# Designing a minibinder for an HNH endonuclease

The target is an HNH endonuclease, possibly a single domain of the full protein. The site is a helical surface that mixes tyrosines with positively and negatively charged side chains, and the binder is a helical miniprotein of 65 residues. All structures and binding effects here are computational predictions, and none is measured by experiment.

Target sequence: METDDPDDPVDLDAFVAENLDRYAETQGVLPERLGEFGERYRSQGHLTREQLYEIAYESSTRSAYHVRKNPERRCREVTRNARVVDGDFSTIHLITGLAGFKTPTASCVVAALDGDSHAVVDTRVWASLERLGYLDGRKESFDADDYVTMIEPIREIAAETGRRAVDVGYALFAHDAHVREGTLH

Starting binder: MSAFERAAERAIEALRAGDYDRYWEIVDRYARDVVRASGSDDEEEIMEHALRLDKYVREYVRSRR

This is the structural model for those sequences.
Amino acid sequence: METDDPDDPVDLDAFVAENLDRYAETQGVLPERLGEFGERYRSQGHLTREQLYEIAYESSTRSAYHVRKNPERRCREVTRNARVVDGDFSTIHLITGLAGFKTPTASCVVAALDGDSHAVVDTRVWASLERLGYLDGRKESFDADDYVTMIEPIREIAAETGRRAVDVGYALFAHDAHVREGTLH
Amino acid sequence: MSAFERAAERAIEALRAGDYDRYWEIVDRYARDVVRASGSDDEEEIMEHALRLDKYVREYVRSRR
Repeated sequence: METDDPDDPVDLDAFVAENLDRYAETQGVLPERLGEFGERYRSQGHLTREQLYEIAYESSTRSAYHVRKNPERRCREVTRNARVVDGDFSTIHLITGLAGFKTPTASCVVAALDGDSHAVVDTRVWASLERLGYLDGRKESFDADDYVTMIEPIREIAAETGRRAVDVGYALFAHDAHVREGTLH
Repeated sequence: MSAFERAAERAIEALRAGDYDRYWEIVDRYARDVVRASGSDDEEEIMEHALRLDKYVREYVRSRR
């Protein structure tokens, strides 16, 4: 995949390392919180409505408010099945069936469960992938197909850099935040 | 003690006990009562008051402030 300069490709190792440092300086608590959520999820085999509220709260407090509308049984059923459903689209789509879970918030659930293979995604992550040449155009809302579109290059970068997919996602987020801070002055 | 502080004390007890049905009953009742006292039933205003109390309580419990 070409970058801004085809004769001087992006050093992805340096890119990820630099932007993870930026992430830690500005958003340092989320990786620890996500790790805690994942431990509970793997141990229990599902998440409760309250635990889903907590995950959504880290993503968007307004989205989290709507999580309370889900029946408890549905919360446990969906998260139990998300562990065993095959395929990224199906996993994300199943989670988006819960109130309060659009694709970015649903990505927090799968990233908590398995940070080696999944990442937290949103408009900033998309924008960074576009700047690096992996994607075309901008998007402001996402369905489960958009998660598949984003996670594929994230996994490629993770494989090349020896990082977890979730950490690549954090680096992409921090990169966009850094670039926008410079342009939005 | 204000209505917010009374609701917060009760909500803290429920949250620490893991009684989430009671927790949300307390939070939602507080939020609806405050908004209704101003002559409104606006769901957005209710959500804002509920989220404010919820944030305070969870931060208190997390930090023990």

The site includes the target's Y53, Y57, Y65 and T61, the basic R33, R49, R62, R68 and K69, and the acidic E50 and E54. The binder meets it with helices 2 and 3. Each step mutates the running best and is compared with it. Mutations always refer to the binder.

## Helix 3 and the binder's periphery

Q: Binder L15, in helix 1, has no stable target contact, while E44, in helix 3, forms a salt bridge with target R62. What happens with L15H and E44W?

A: The calculation has no real preference, so the starting design stays. H15 grazes target E50, and W44 rests against target R62. The salt bridge may be dispensable, or ring packing against the arginine may make up for it.

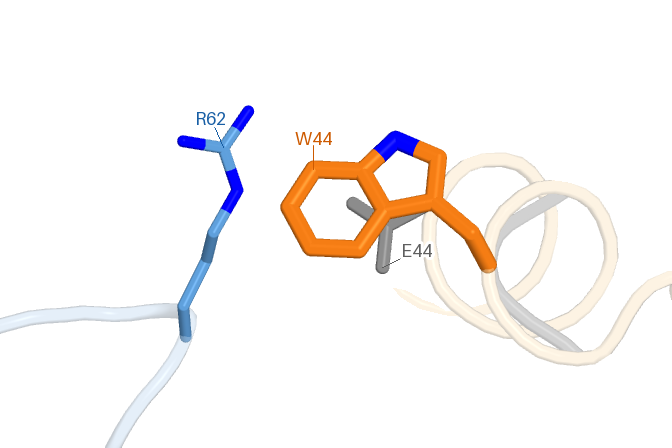
E44W beside target R62, with the old side chain gray, the new one orange and target residues blue. Only one of the repeated predictions is pictured each time, with dashes for its possible hydrogen bonds; the description keeps to bonds found in a majority of the models.

Q: In helix 3, binder R58 pairs with target E50 and E54 and leans on Y53. Binder R62 pairs with target E58 but sits near the like-charged R33. How do R58E and R62Y fare?

A: They underperform in silico and are dropped. The variant cannot be placed reliably on the target. Removing both positive charges and adding a glutamate beside an acidic patch plausibly costs attraction, though the mutations are not separated.

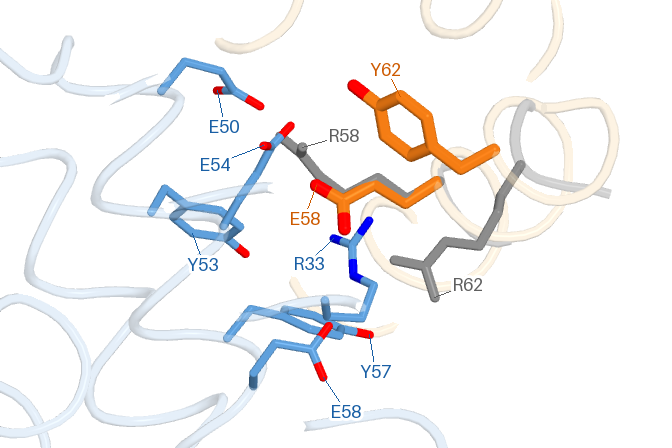
R58E and R62Y laid onto the earlier design's pose, near target R33, E50, Y53, E54, Y57 and E58.

Q: Binder D54, in helix 3, lies against target Y53 and hydrogen-bonds to it. What does the longer acid of D54E do?

A: It performs about the same and is not kept. The glutamate retains both interactions, and binder W24 gains contact with target R49. Either acid seems able to serve the tyrosine's hydroxyl.

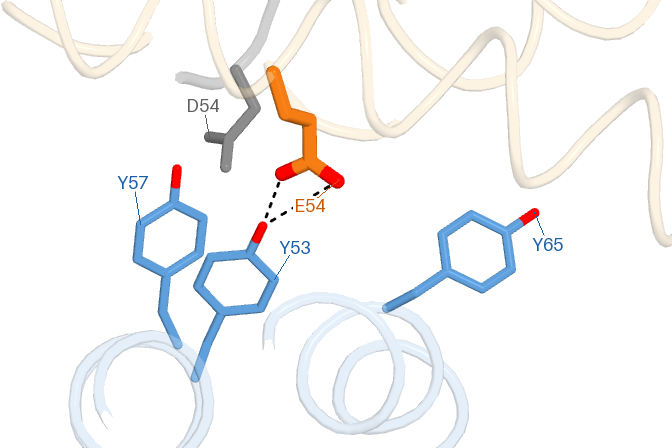
D54E with target Y53, Y57 and Y65.

Q: Binder V57, also in helix 3, makes no lasting contact with the target. What comes of V57A?

A: The calculation strongly favors it, and it becomes the running best. A57 also stays clear of the target, but binder W24 now meets target Y65, and D28 hydrogen-bonds to that tyrosine. The effect is presumably indirect: alanine suits a helix better than branched valine, and its small size may let the helices settle differently.

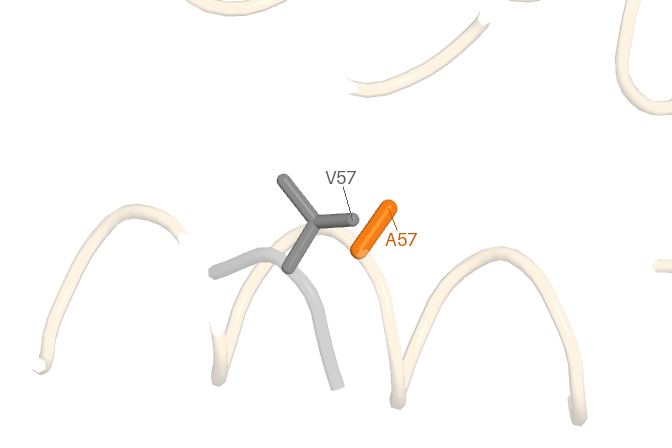
V57A, with no target residue close enough to draw.

## Around the target's tyrosines

Q: Binder D21, in helix 2, forms a salt bridge with target R49, and K55, in helix 3, just brushes target Y57. What follows from D21E and K55R?

A: The pair underperforms by a wide margin and is discarded. E21 loses the bridge, and target Y65 loses its contacts with binder W24, D28 and A50. R55 hydrogen-bonds to target T61 and binder R58 and R62 gain contacts, apparently too little to compensate. Even mutations that conserve charge can disturb the modelled fit.

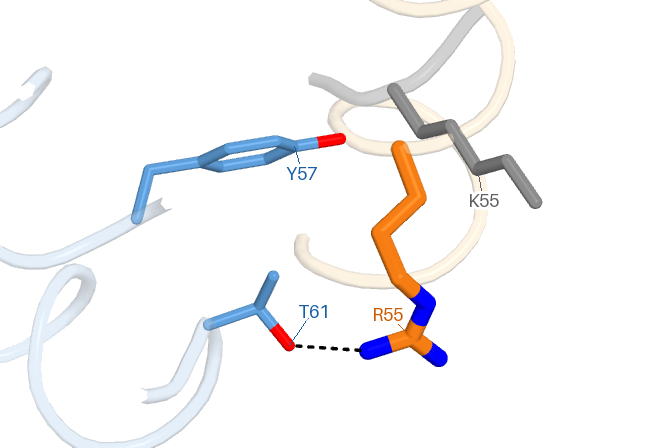
K55R near target Y57 and T61.

Q: Binder L51, in helix 3, nestles against target R62 and Y65. How does L51F compare?

A: It is heavily disfavored by the calculation, so leucine stays. No dependable bound arrangement emerges. A rigid phenyl ring is probably too bulky for the space that leucine fills.

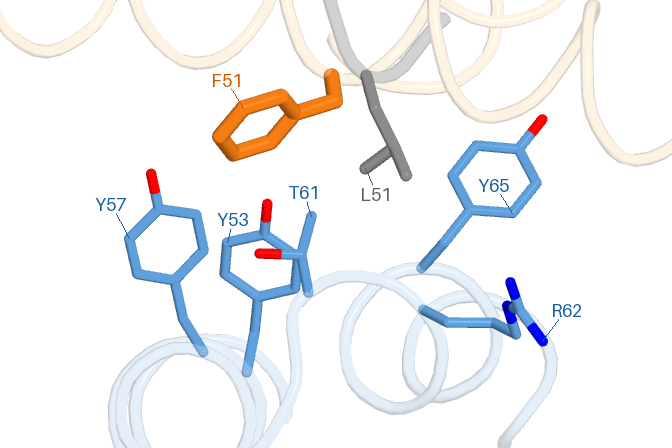
L51F among target Y53, Y57, T61, R62 and Y65.

Q: Binder Y20, in helix 2, rests on target E50, and M47, in helix 3, on target R62 and Y65. What is the result of Y20H with M47F?

A: This variant greatly underperforms in silico and is set aside. H20 still touches E50, and F47 adds target T61 to methionine's partners, but binder L51 loses Y65. The phenylalanine may crowd its neighbor, or histidine may be a poor substitute for tyrosine.

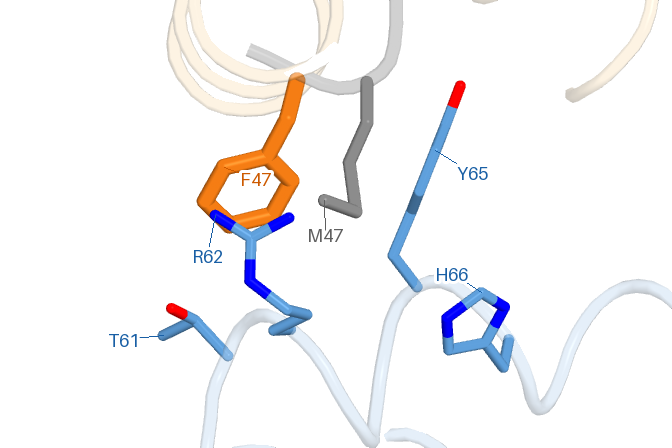
M47F with target T61, R62, Y65 and H66.

## The outer surface and the contacts with target Y53

Q: Binder R10, in helix 1, has no regular partner on the target. What does reversing its charge with R10E do?

A: The calculation is essentially indifferent, and the running best is unchanged. E10 has no partner either, which suggests that charge matters little at this position.

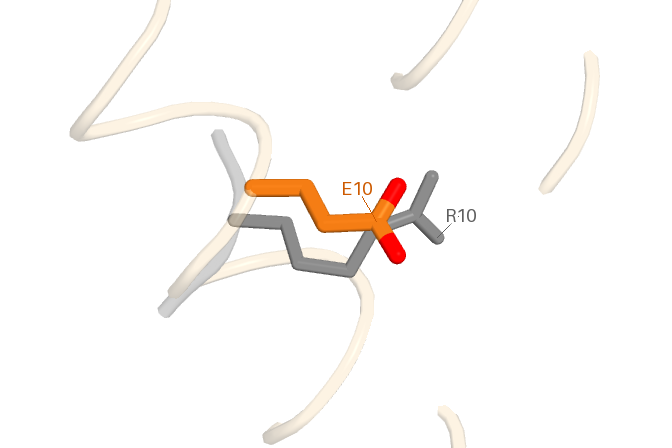
R10E, with no target residue near enough to show.

Q: Binder S38, in helix 2, does not engage the target, while D54 hydrogen-bonds to target Y53. How do S38R and D54E fare together?

A: They outperform the running best in silico, and both are carried forward. R38 makes no stable contact, and E54 keeps the hydrogen bond. Binder Y20 now lies against target Y53 and E54 and hydrogen-bonds to the latter, while binder W24, D28 and L51 let go of target Y65. That shift may explain the gain. D54E alone was neutral before V57A, so neither mutation can take sole credit.

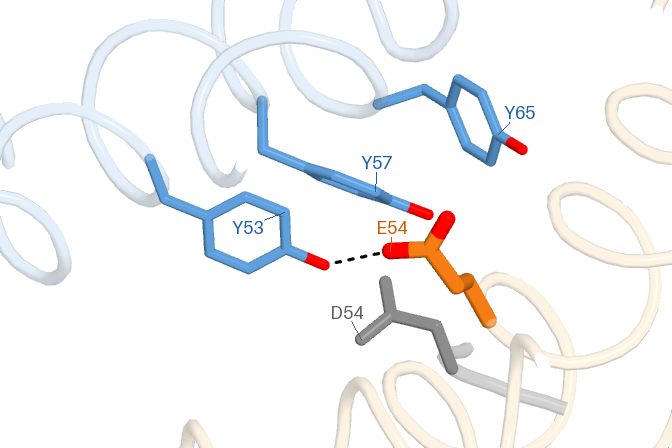
D54E alongside target Y53, Y57 and Y65.

Q: Neither binder R16, in helix 1, nor R52, in helix 3, has a steady hold on the target. What happens with R16E and R52Q?

A: The calculation sharply disfavors them, and both arginines stay. The new residues form no target contacts. Binder R58 gains a salt bridge to target E50, but Y20 loses its grip on target Y53 and E54. Any effect is likely indirect, perhaps through the binder's fold or overall charge.

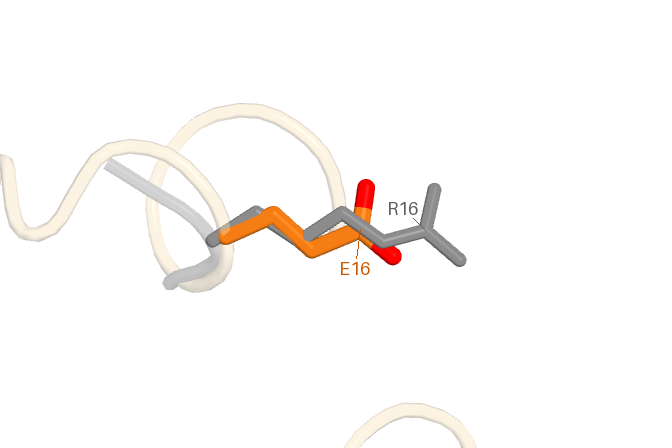
R16E, with no target residue within drawing range.

Q: Binder Y20 now touches target E50, Y53 and E54, hydrogen-bonding to E54, and binder E44 pairs with target R62. What do Y20H and E44M produce?

A: They markedly underperform and are not adopted. H20 reaches only E50, and M44 scarcely meets target R62. Binder Y23 loses target Y53 and W24 loses R49, although R58 gains a bridge to E50. Since other replacements of E44 can be tolerated, as in the first step, the shorter histidine is the likelier cause, but it is not isolated.

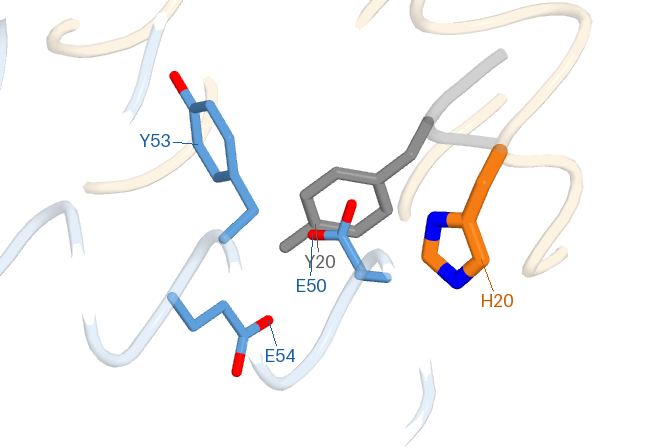
Y20H facing target E50, Y53 and E54.

Q: With binder Y20 making those same contacts, what does Y20R do alone?

A: It is strongly disfavored by the calculation, and tyrosine is retained. R20 forms salt bridges with target E50 and E54, yet both it and binder Y23 lose touch with target Y53. Tyrosine's ring and hydroxyl appear to be worth more here than a complementary charge, which also fits the histidine variants.

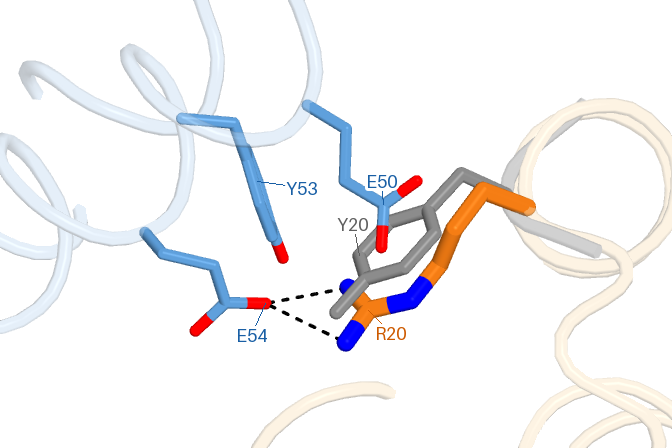
Y20R facing target E50, Y53 and E54.

Q: Binder E54 hydrogen-bonds to target Y53, and binder R62 pairs with target E58. How do E54L and R62K perform?

A: They fall far behind in silico and are dropped. The prediction yields no trustworthy complex. Leucine cannot accept the tyrosine's hydrogen bond, a plausible cause, though lysine may also replace arginine poorly despite keeping its charge.

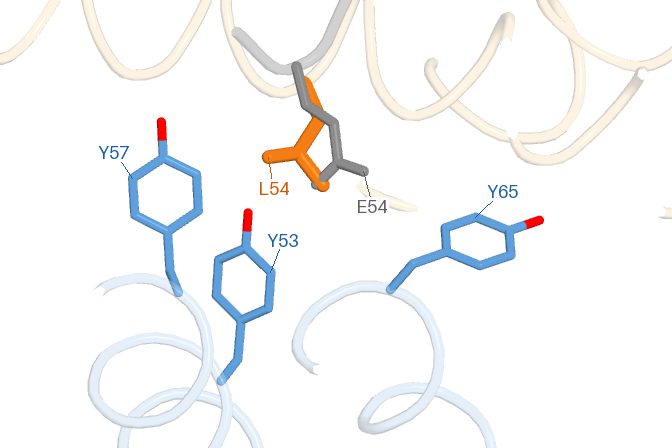
E54L near target Y53, Y57 and Y65.

## Near target R62 and Y65

Q: Binder R32, in helix 2, has no persistent target contact, and E44 forms its salt bridge with target R62. What comes of R32E and E44D?

A: The calculation favors the pair, which joins the running best. Neither new residue holds on to the target, so the bridge from position 44 is gone. Binder D28 gains a salt bridge with target K69, and W24 reaches target E50. A more acidic helix 2 may suit the target's basic R68 and K69, but the two mutations' contributions are unresolved.

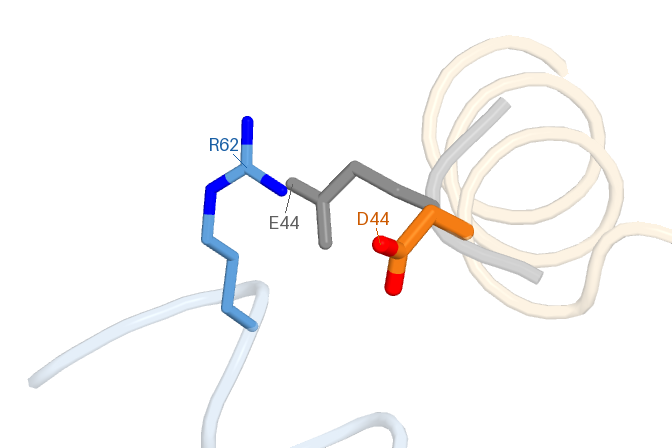
E44D near target R62.

Q: Binder E48, in helix 3, also forms a salt bridge with target R62. What does shortening it with E48D do?

A: The two designs are about level in silico, so E48 remains. Aspartate keeps the bridge, suggesting that the flexible arginine can accommodate either length.

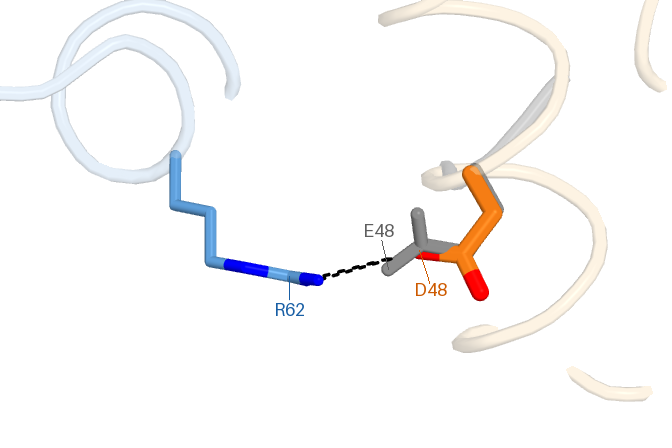
E48D with target R62.

Q: Binder M47 rests against target Y65. Binder R58 pairs with target E54 and lies along Y57, close to the like-charged R33. What happens with M47F and R58A?

A: The variant underperforms severely and is not kept. Its position on the target is too uncertain to read contacts from. Alanine gives up arginine's charge and reach, and phenylalanine may crowd Y65. Each position has also been changed in another disfavored pair, but neither has been mutated alone.

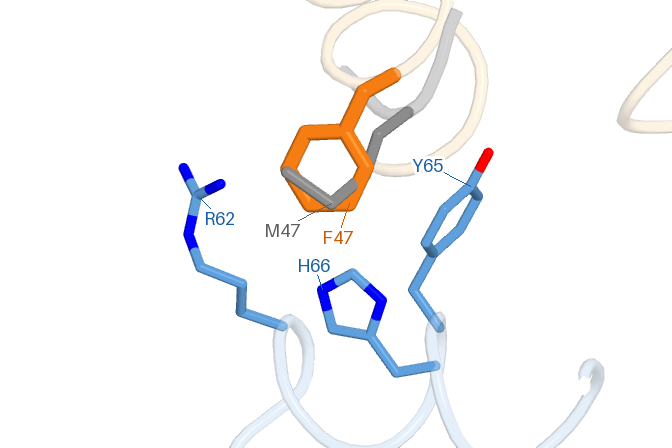
M47F near target R62, Y65 and H66.

## What the target wants

The best design overall carries R32E, S38R, E44D, D54E and V57A. It far outperforms the start in silico, and its interface is predicted with confidence.

Final binder: MSAFERAAERAIEALRAGDYDRYWEIVDRYAEDVVRARGSDDEDEIMEHALRLEKYAREYVRSRR

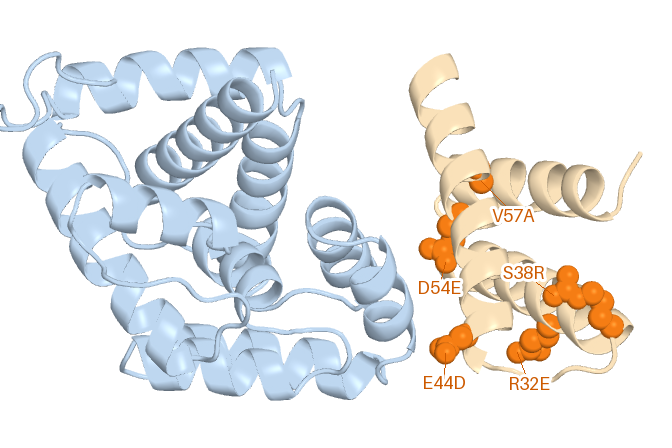
The final complex, with the target pale blue, the binder pale orange and side chains that differ from the start as orange spheres.

The predictions favor an aromatic cluster on binder helix 2, with Y20, Y23 and W24 gathered around target Y53. Tyrosine is preferred at position 20, where it also hydrogen-bonds to target E54. On helix 3, M47 and A50 meet target Y65, and L51 fits against target T61 and R62.

Matched charges surround this core. Binder D21 pairs with target R49, D28 with R68 and K69, and either acid at position 48 with target R62. An acid at binder position 54 hydrogen-bonds to target Y53, and in the final design also pairs with R68. Binder R58 pairs with target E54. Away from direct contact, alanine is strongly favored over valine at position 57, while the salt bridge from position 44 appears dispensable.

The calculations argue most directly against phenylalanine at binder position 51 and arginine at 20. Paired mutations also suggest avoiding histidine at 20, phenylalanine at 47, leucine at 54 and loss of arginine at 58 or 62. The combinations D21E with K55R and R16E with R52Q are disfavored too, so neither a conserved charge nor a lack of target contact guarantees that predicted binding will be preserved.